Scientist: The target is an acylphosphatase from Actinomycetes: MIRVRAVVTGTVQGVGFRYATYREAQRLGLAGLVRNQADGGVEVEAEGDADAVGQLVTWLKAGPAHARVRQVRVSGREPRGDTGFEVEGDT

The starting binder is a nanobody: EVQLVESGGGLVQPGGSLTLSCAASGFTLSNRNMAWYRQAPGKKRELVAYILTIGLGVYMKSVKGRFTISRDNAKNSVYLQMNSLRAEDTAVYYCAALQPGSGGEYWGQGTLVTVSS

Predicted starting complex, target first:
């Protein structure tokens, strides 16, 4: 069980990035969250199996169609015991 | 037969540097997520840094900016470069190969790092 925080920069808001991240996290069995940042980036925290986290990070470097990912910055966090993956700011 | 052998521990002054090595046998190290853990006297073993199969090194807050994890596939080895060492970095450092859904599957014997004047 590991947890990462990934900050995604580029043209990544307004292109379905958070929803697509949620779908990918669900497919990989990961818990955590995704949210937009005020500076135009997307913040993802994901925890779970190390292979699954690695796959999510690789996916984030491409993102959904119409996104233009410039950079994905990753750092380690202590696992929190989240049981699901949440999209912040969607309602 | 799977073995992980750590080396490179020793006594160093605060602000100094050490490089820890972990040589793997019985498996291809590049196919595994690899981690360094440490255990200080009287404390629980804690994760320090790990390197994912995609080649990405990830660091816990306490060591980010000071430690670097790397892998040499030709030597089937993983390394931990430790810079700007502090007294609180004093611990036995363990190399581990991670397995899906759990912590370390294989562990080394540990190498002692002492940071002291």

How does it sit, numbering each chain sequentially?

Colleague: Every structure and outcome here is computed, with nothing measured experimentally. The binder's CDR2 follows a target strand, with L56 against V74, V58 against S75, and Y59 sharing a backbone hydrogen bond with G76. Framework residues M60 and K64 lie alongside. Binder Y50 meets target I2, while binder N33 and I54 rest on a helix.

Scientist: Rate the first trial, L56→F: helps, hurts, or neutral?

Colleague: It is predicted to hurt. Leucine rests against target V74, and phenylalanine leaves no reliable pose. The rigid ring may fit that spot poorly.

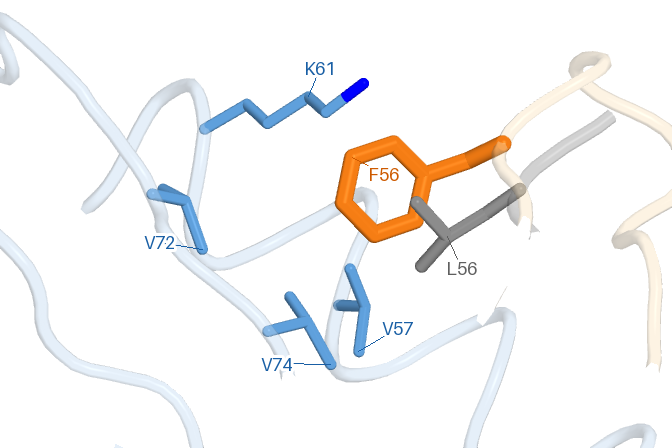
L56→F near target V57, K61 and V74, with the old side chain gray, the new orange and target residues blue. Here and below, any dashes link polar atoms that lie close in one sampled model; the text goes by what most predictions agree on, which may be fewer bonds.

Scientist: How does binding shift, if at all, with L52→F?

Colleague: Predicted binding shifts downward. This CDR2 leucine only grazes target I2, A50 and G54, yet enlarging it makes the binder's placement uncertain. Perhaps the ring cannot settle among its present neighbours.

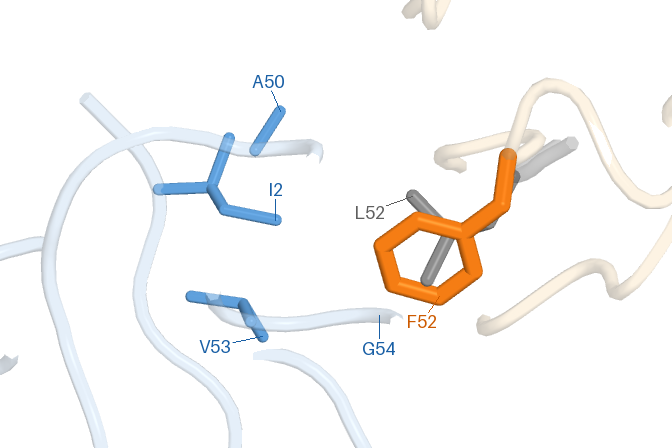
L52→F beside target I2, A50, V53 and G54.

Scientist: Where does Q99→K + P100→H land relative to the parent sequence, our best so far?

Colleague: Below it, computationally. Both original CDR3 residues brush target D49, and proline also brushes D51. Lysine might seem suited to those acids, but no convincing complex emerges, and neither mutation can be blamed individually.

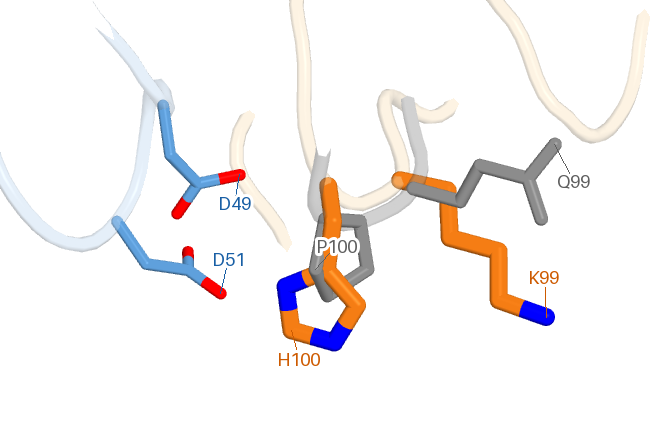
Q99→K + P100→H with target D49 and D51.

Scientist: Does N33→W help, hurt, or do neither?

Colleague: It hurts in the prediction. The CDR1 asparagine touches target A50 and hydrogen-bonds to D51. With tryptophan the pose is uncertain, possibly from too much bulk against the helix.

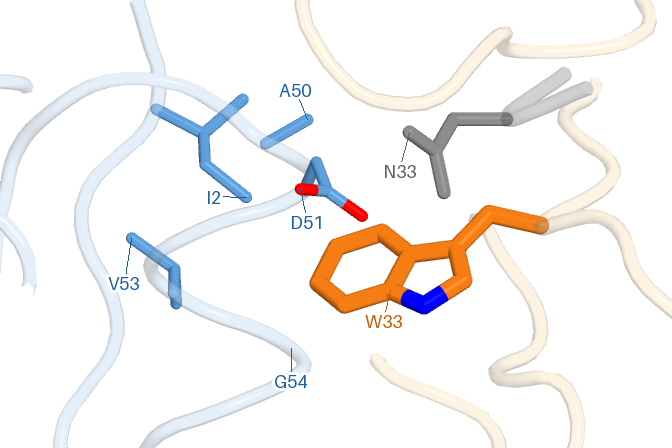
N33→W near target I2, A50 and D51.

Scientist: Which way does binding move with T53→K?

Colleague: Upward, as modelled. In CDR2, threonine scarcely reaches target D51, whereas the longer, positive lysine forms a salt bridge with it, a likely source of the gain. K53 joins the parent sequence.

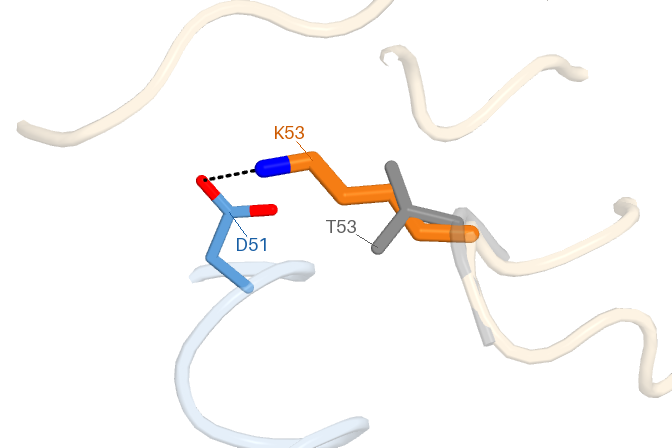
T53→K with target D51.

Scientist: Where does G103→R land?

Colleague: Above the parent sequence in the prediction, so it stays. Neither residue at this CDR3 position holds a consistent target contact in this trial, leaving the gain unexplained.

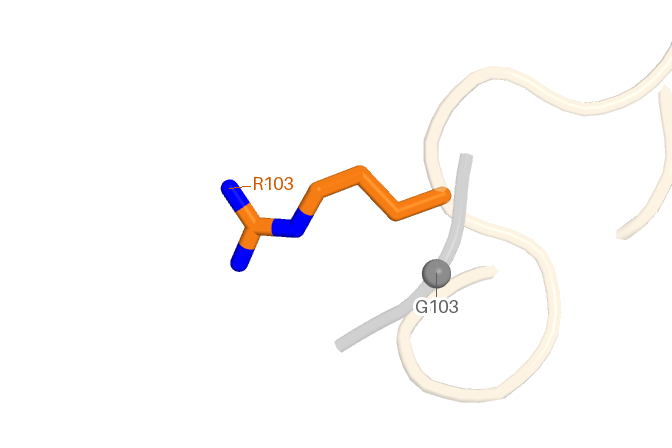
G103→R, with the old binder laid onto the new pose.

Scientist: How would you rate L52→F + I54→T?

Colleague: It is predicted to hurt badly. Binder L52 lightly contacts target I2 and the helix, and binder I54 sits against target G54. The variant has no dependable placement. Polar threonine may cover that flat glycine surface poorly, but the phenylalanine is already unfavourable alone.

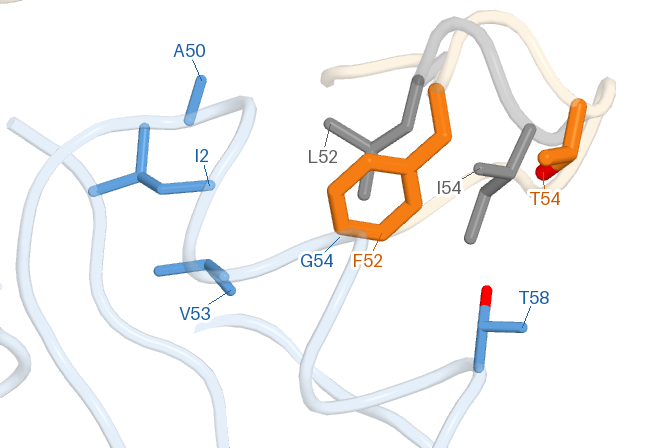
L52→F + I54→T near target I2, G54 and T58.

Scientist: Does binding shift with N33→S + L52→Y + L98→M?

Colleague: Expected binding drops sharply. In the parent sequence, N33 hydrogen-bonds to target D51, while L52 and CDR3's L98 both border target I2. The variant's pose is unresolved, perhaps because several neighbours around one patch change together.

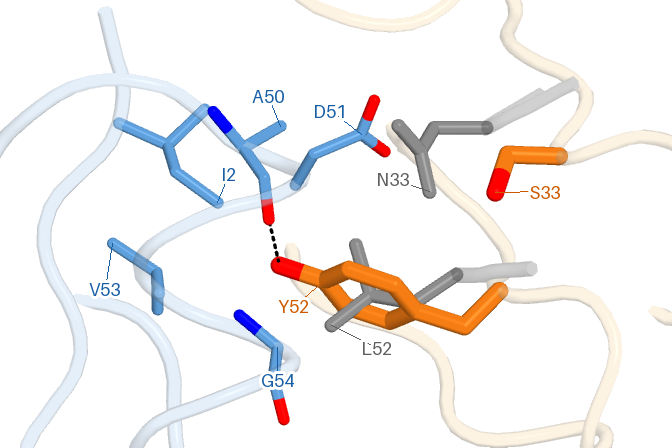
N33→S and L52→Y near target I2, A50 and D51.

Scientist: Where does Y59→N + Q99→R + P100→G stand against the parent sequence?

Colleague: Far below it, by prediction. Beforehand, Y59 pairs with target G76, P100 leans on target D49, and Q99 has no lasting contact. Afterwards there is no trustworthy pose. Asparagine may suit a strand poorly, and glycine may loosen CDR3.

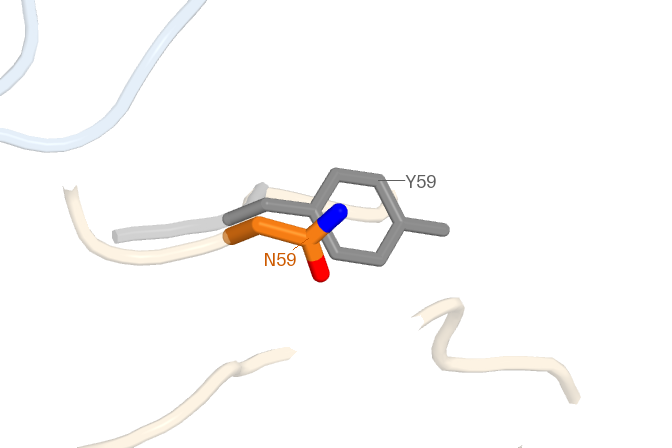
Close-up of Y59→N.

Scientist: Rate N33→A + Y50→I + P100→S.

Colleague: It helps in the model, and all three carry forward. A33 gives up the hydrogen bond to target D51 and only skims A50. I50 keeps tyrosine's contact with target I2. S100 replaces proline's packing against target D49 with a hydrogen bond to D51. Binder K61 also loses its contact with the similarly positive target R77, possibly easing repulsion. The credit belongs to the combination.

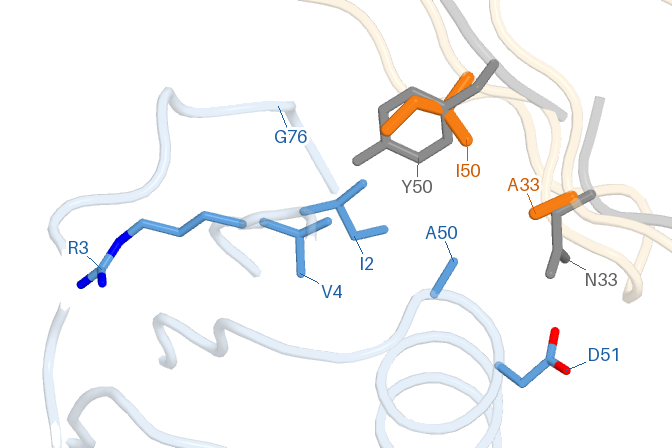
Y50→I and N33→A near target I2, V4, A50 and D51.

Scientist: How does binding respond to K53→G + I54→R + V58→P?

Colleague: It is predicted to fall steeply. The original residues supply the salt bridge to target D51 and cover target G54, V74 and S75. The variant cannot be placed reliably. Glycine removes the charge and proline could distort the strand pairing, though their effects aren't separated.

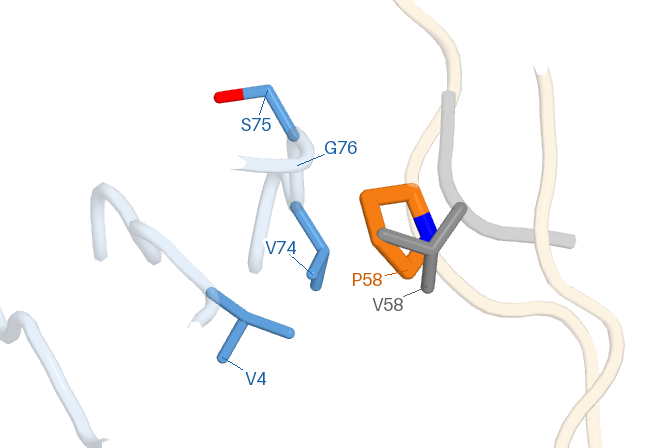
V58→P with target V4, V74, S75 and G76.

Scientist: Where does I50→W + L52→F land?

Colleague: Far above the parent sequence in the prediction, and both are kept. W50 retains target I2 and adds V4 and G76. F52 turns leucine's glancing contacts into packing against target I2, V53 and G54. Binder S100 also settles against target D51, and G101's backbone hydrogen-bonds to target D49.

The two rings plausibly fill a hydrophobic patch between helix and sheet together. Since L52→F fares worse in earlier backgrounds, its value seems to depend on its neighbours, although no trial isolates W50.

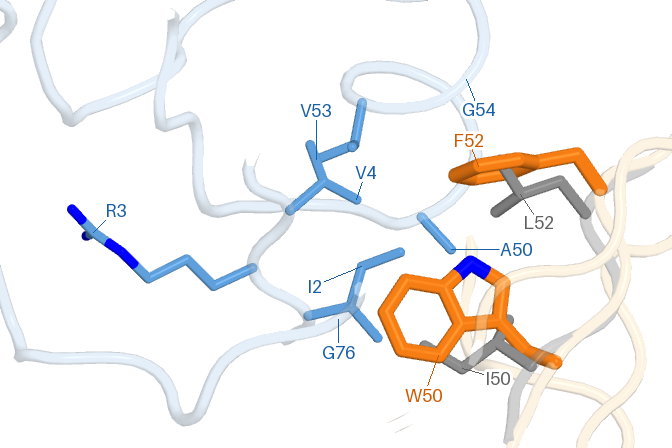
I50→W + L52→F with target I2, V4, V53, G54 and G76.

Scientist: Is F52→R + V58→A + Y59→F helpful, harmful, or neutral?

Colleague: Very harmful, as computed. F52 covers target I2, V53 and G54, while V58 and Y59 follow the target strand. No credible pose survives. Arginine would put charge on a nonpolar patch, and alanine would offer target V74 less surface.

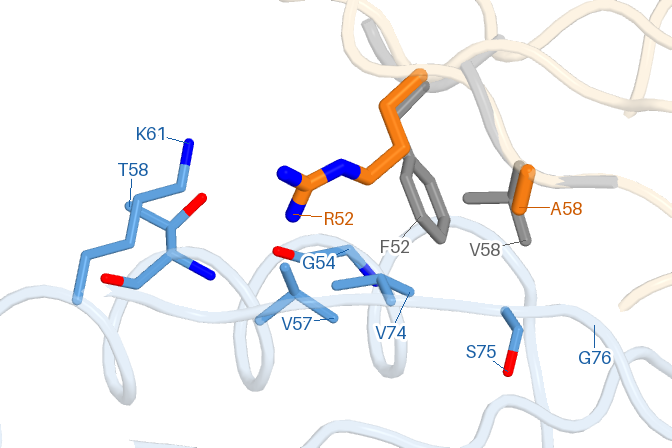
F52→R and V58→A near target G54, V57 and V74, with the variant laid onto the earlier design's pose.

Scientist: What shift, if any, comes with S100→Y?

Colleague: A downward one in predicted binding. Tyrosine still touches target D51 but loses serine's hydrogen bond, and binder G101 loses its backbone bond to target D49. The ring probably keeps CDR3 from fitting closely.

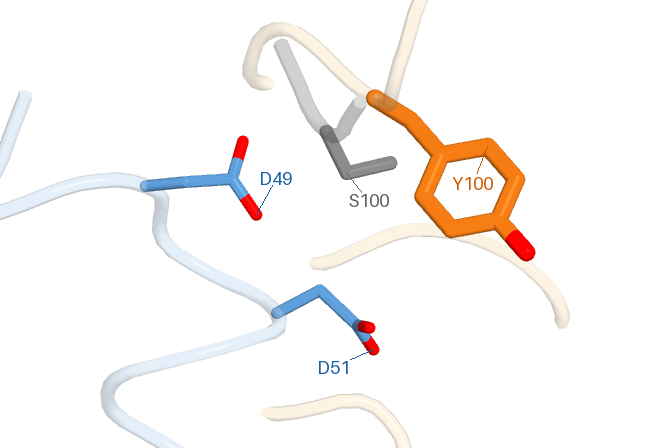
S100→Y with target D49 and D51.

Scientist: How does L56→I + Y59→I + S100→N compare with the parent sequence?

Colleague: It is modelled far below it. I56 contacts target K61 instead of V74, and N100 touches target D51 without serine's hydrogen bond. I59 preserves the backbone bond to target G76, so that bond alone seems insufficient. Any of the three could contribute.

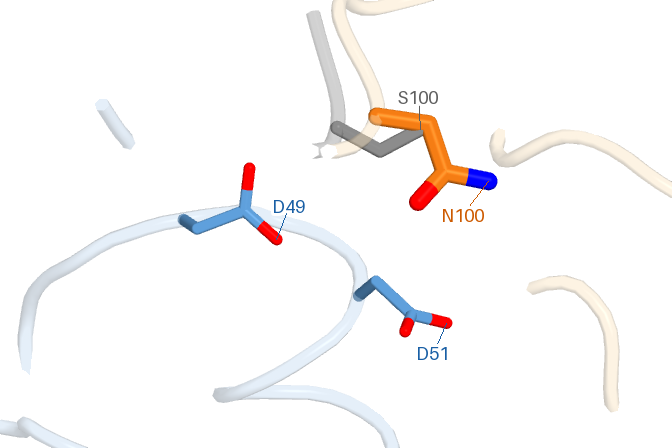
S100→N with target D49 and D51.

Scientist: And your rating for K53→R + V58→R?

Colleague: It is expected to hurt greatly. K53 bridges to target D51 and V58 lies against target V74 and S75, but the variant has no clear placement. Position 53 stays positive, so I suspect the bulky charge at 58, though this trial cannot establish that.

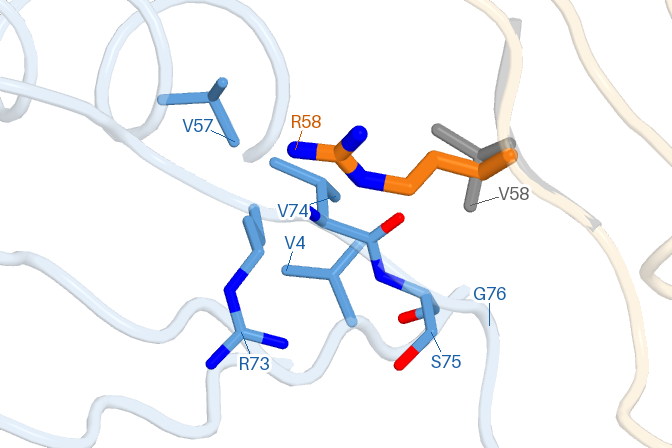
V58→R near target V4, V57 and V74, with the variant laid onto the earlier design's pose.

Scientist: Which design is best overall?

Colleague: The one carrying N33→A + Y50→W + L52→F + T53→K + P100→S + G103→R. It is predicted to be far better than the start, with a confidently modelled interface. Its sequence is: EVQLVESGGGLVQPGGSLTLSCAASGFTLSNRAMAWYRQAPGKKRELVAWIFKIGLGVYMKSVKGRFTISRDNAKNSVYLQMNSLRAEDTAVYYCAALQSGSRGEYWGQGTLVTVSS

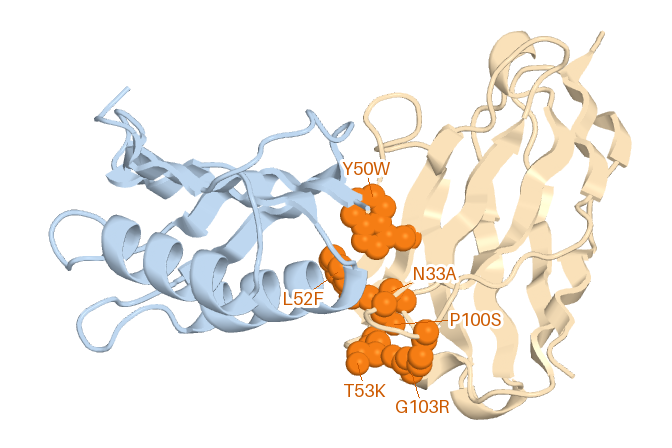
The final complex, with the target pale blue, the binder pale orange and side chains differing from the start as orange spheres.

Scientist: What does this target want from a binder?

Colleague: The predictions favour aromatic W50 and F52 together, covering target I2, V4, V53 and G54. Along the target strand, they favour aliphatic L56 and V58 against V74 and backbone pairing between binder position 59 and G76, supported by framework M60 and K64.

Around target D51, they favour positive and small polar side chains. Binder K53 forms a salt bridge there, as does R103 in the final complex, while S100 supplies a hydrogen bond and G101's backbone reaches target D49.

They argue against tryptophan at binder position 33, phenylalanine at 56, tyrosine at 100, and adding F52 without changing its neighbours. Charge at 52 or replacing I54 or V58 also looks risky, though that evidence comes only from combined mutations.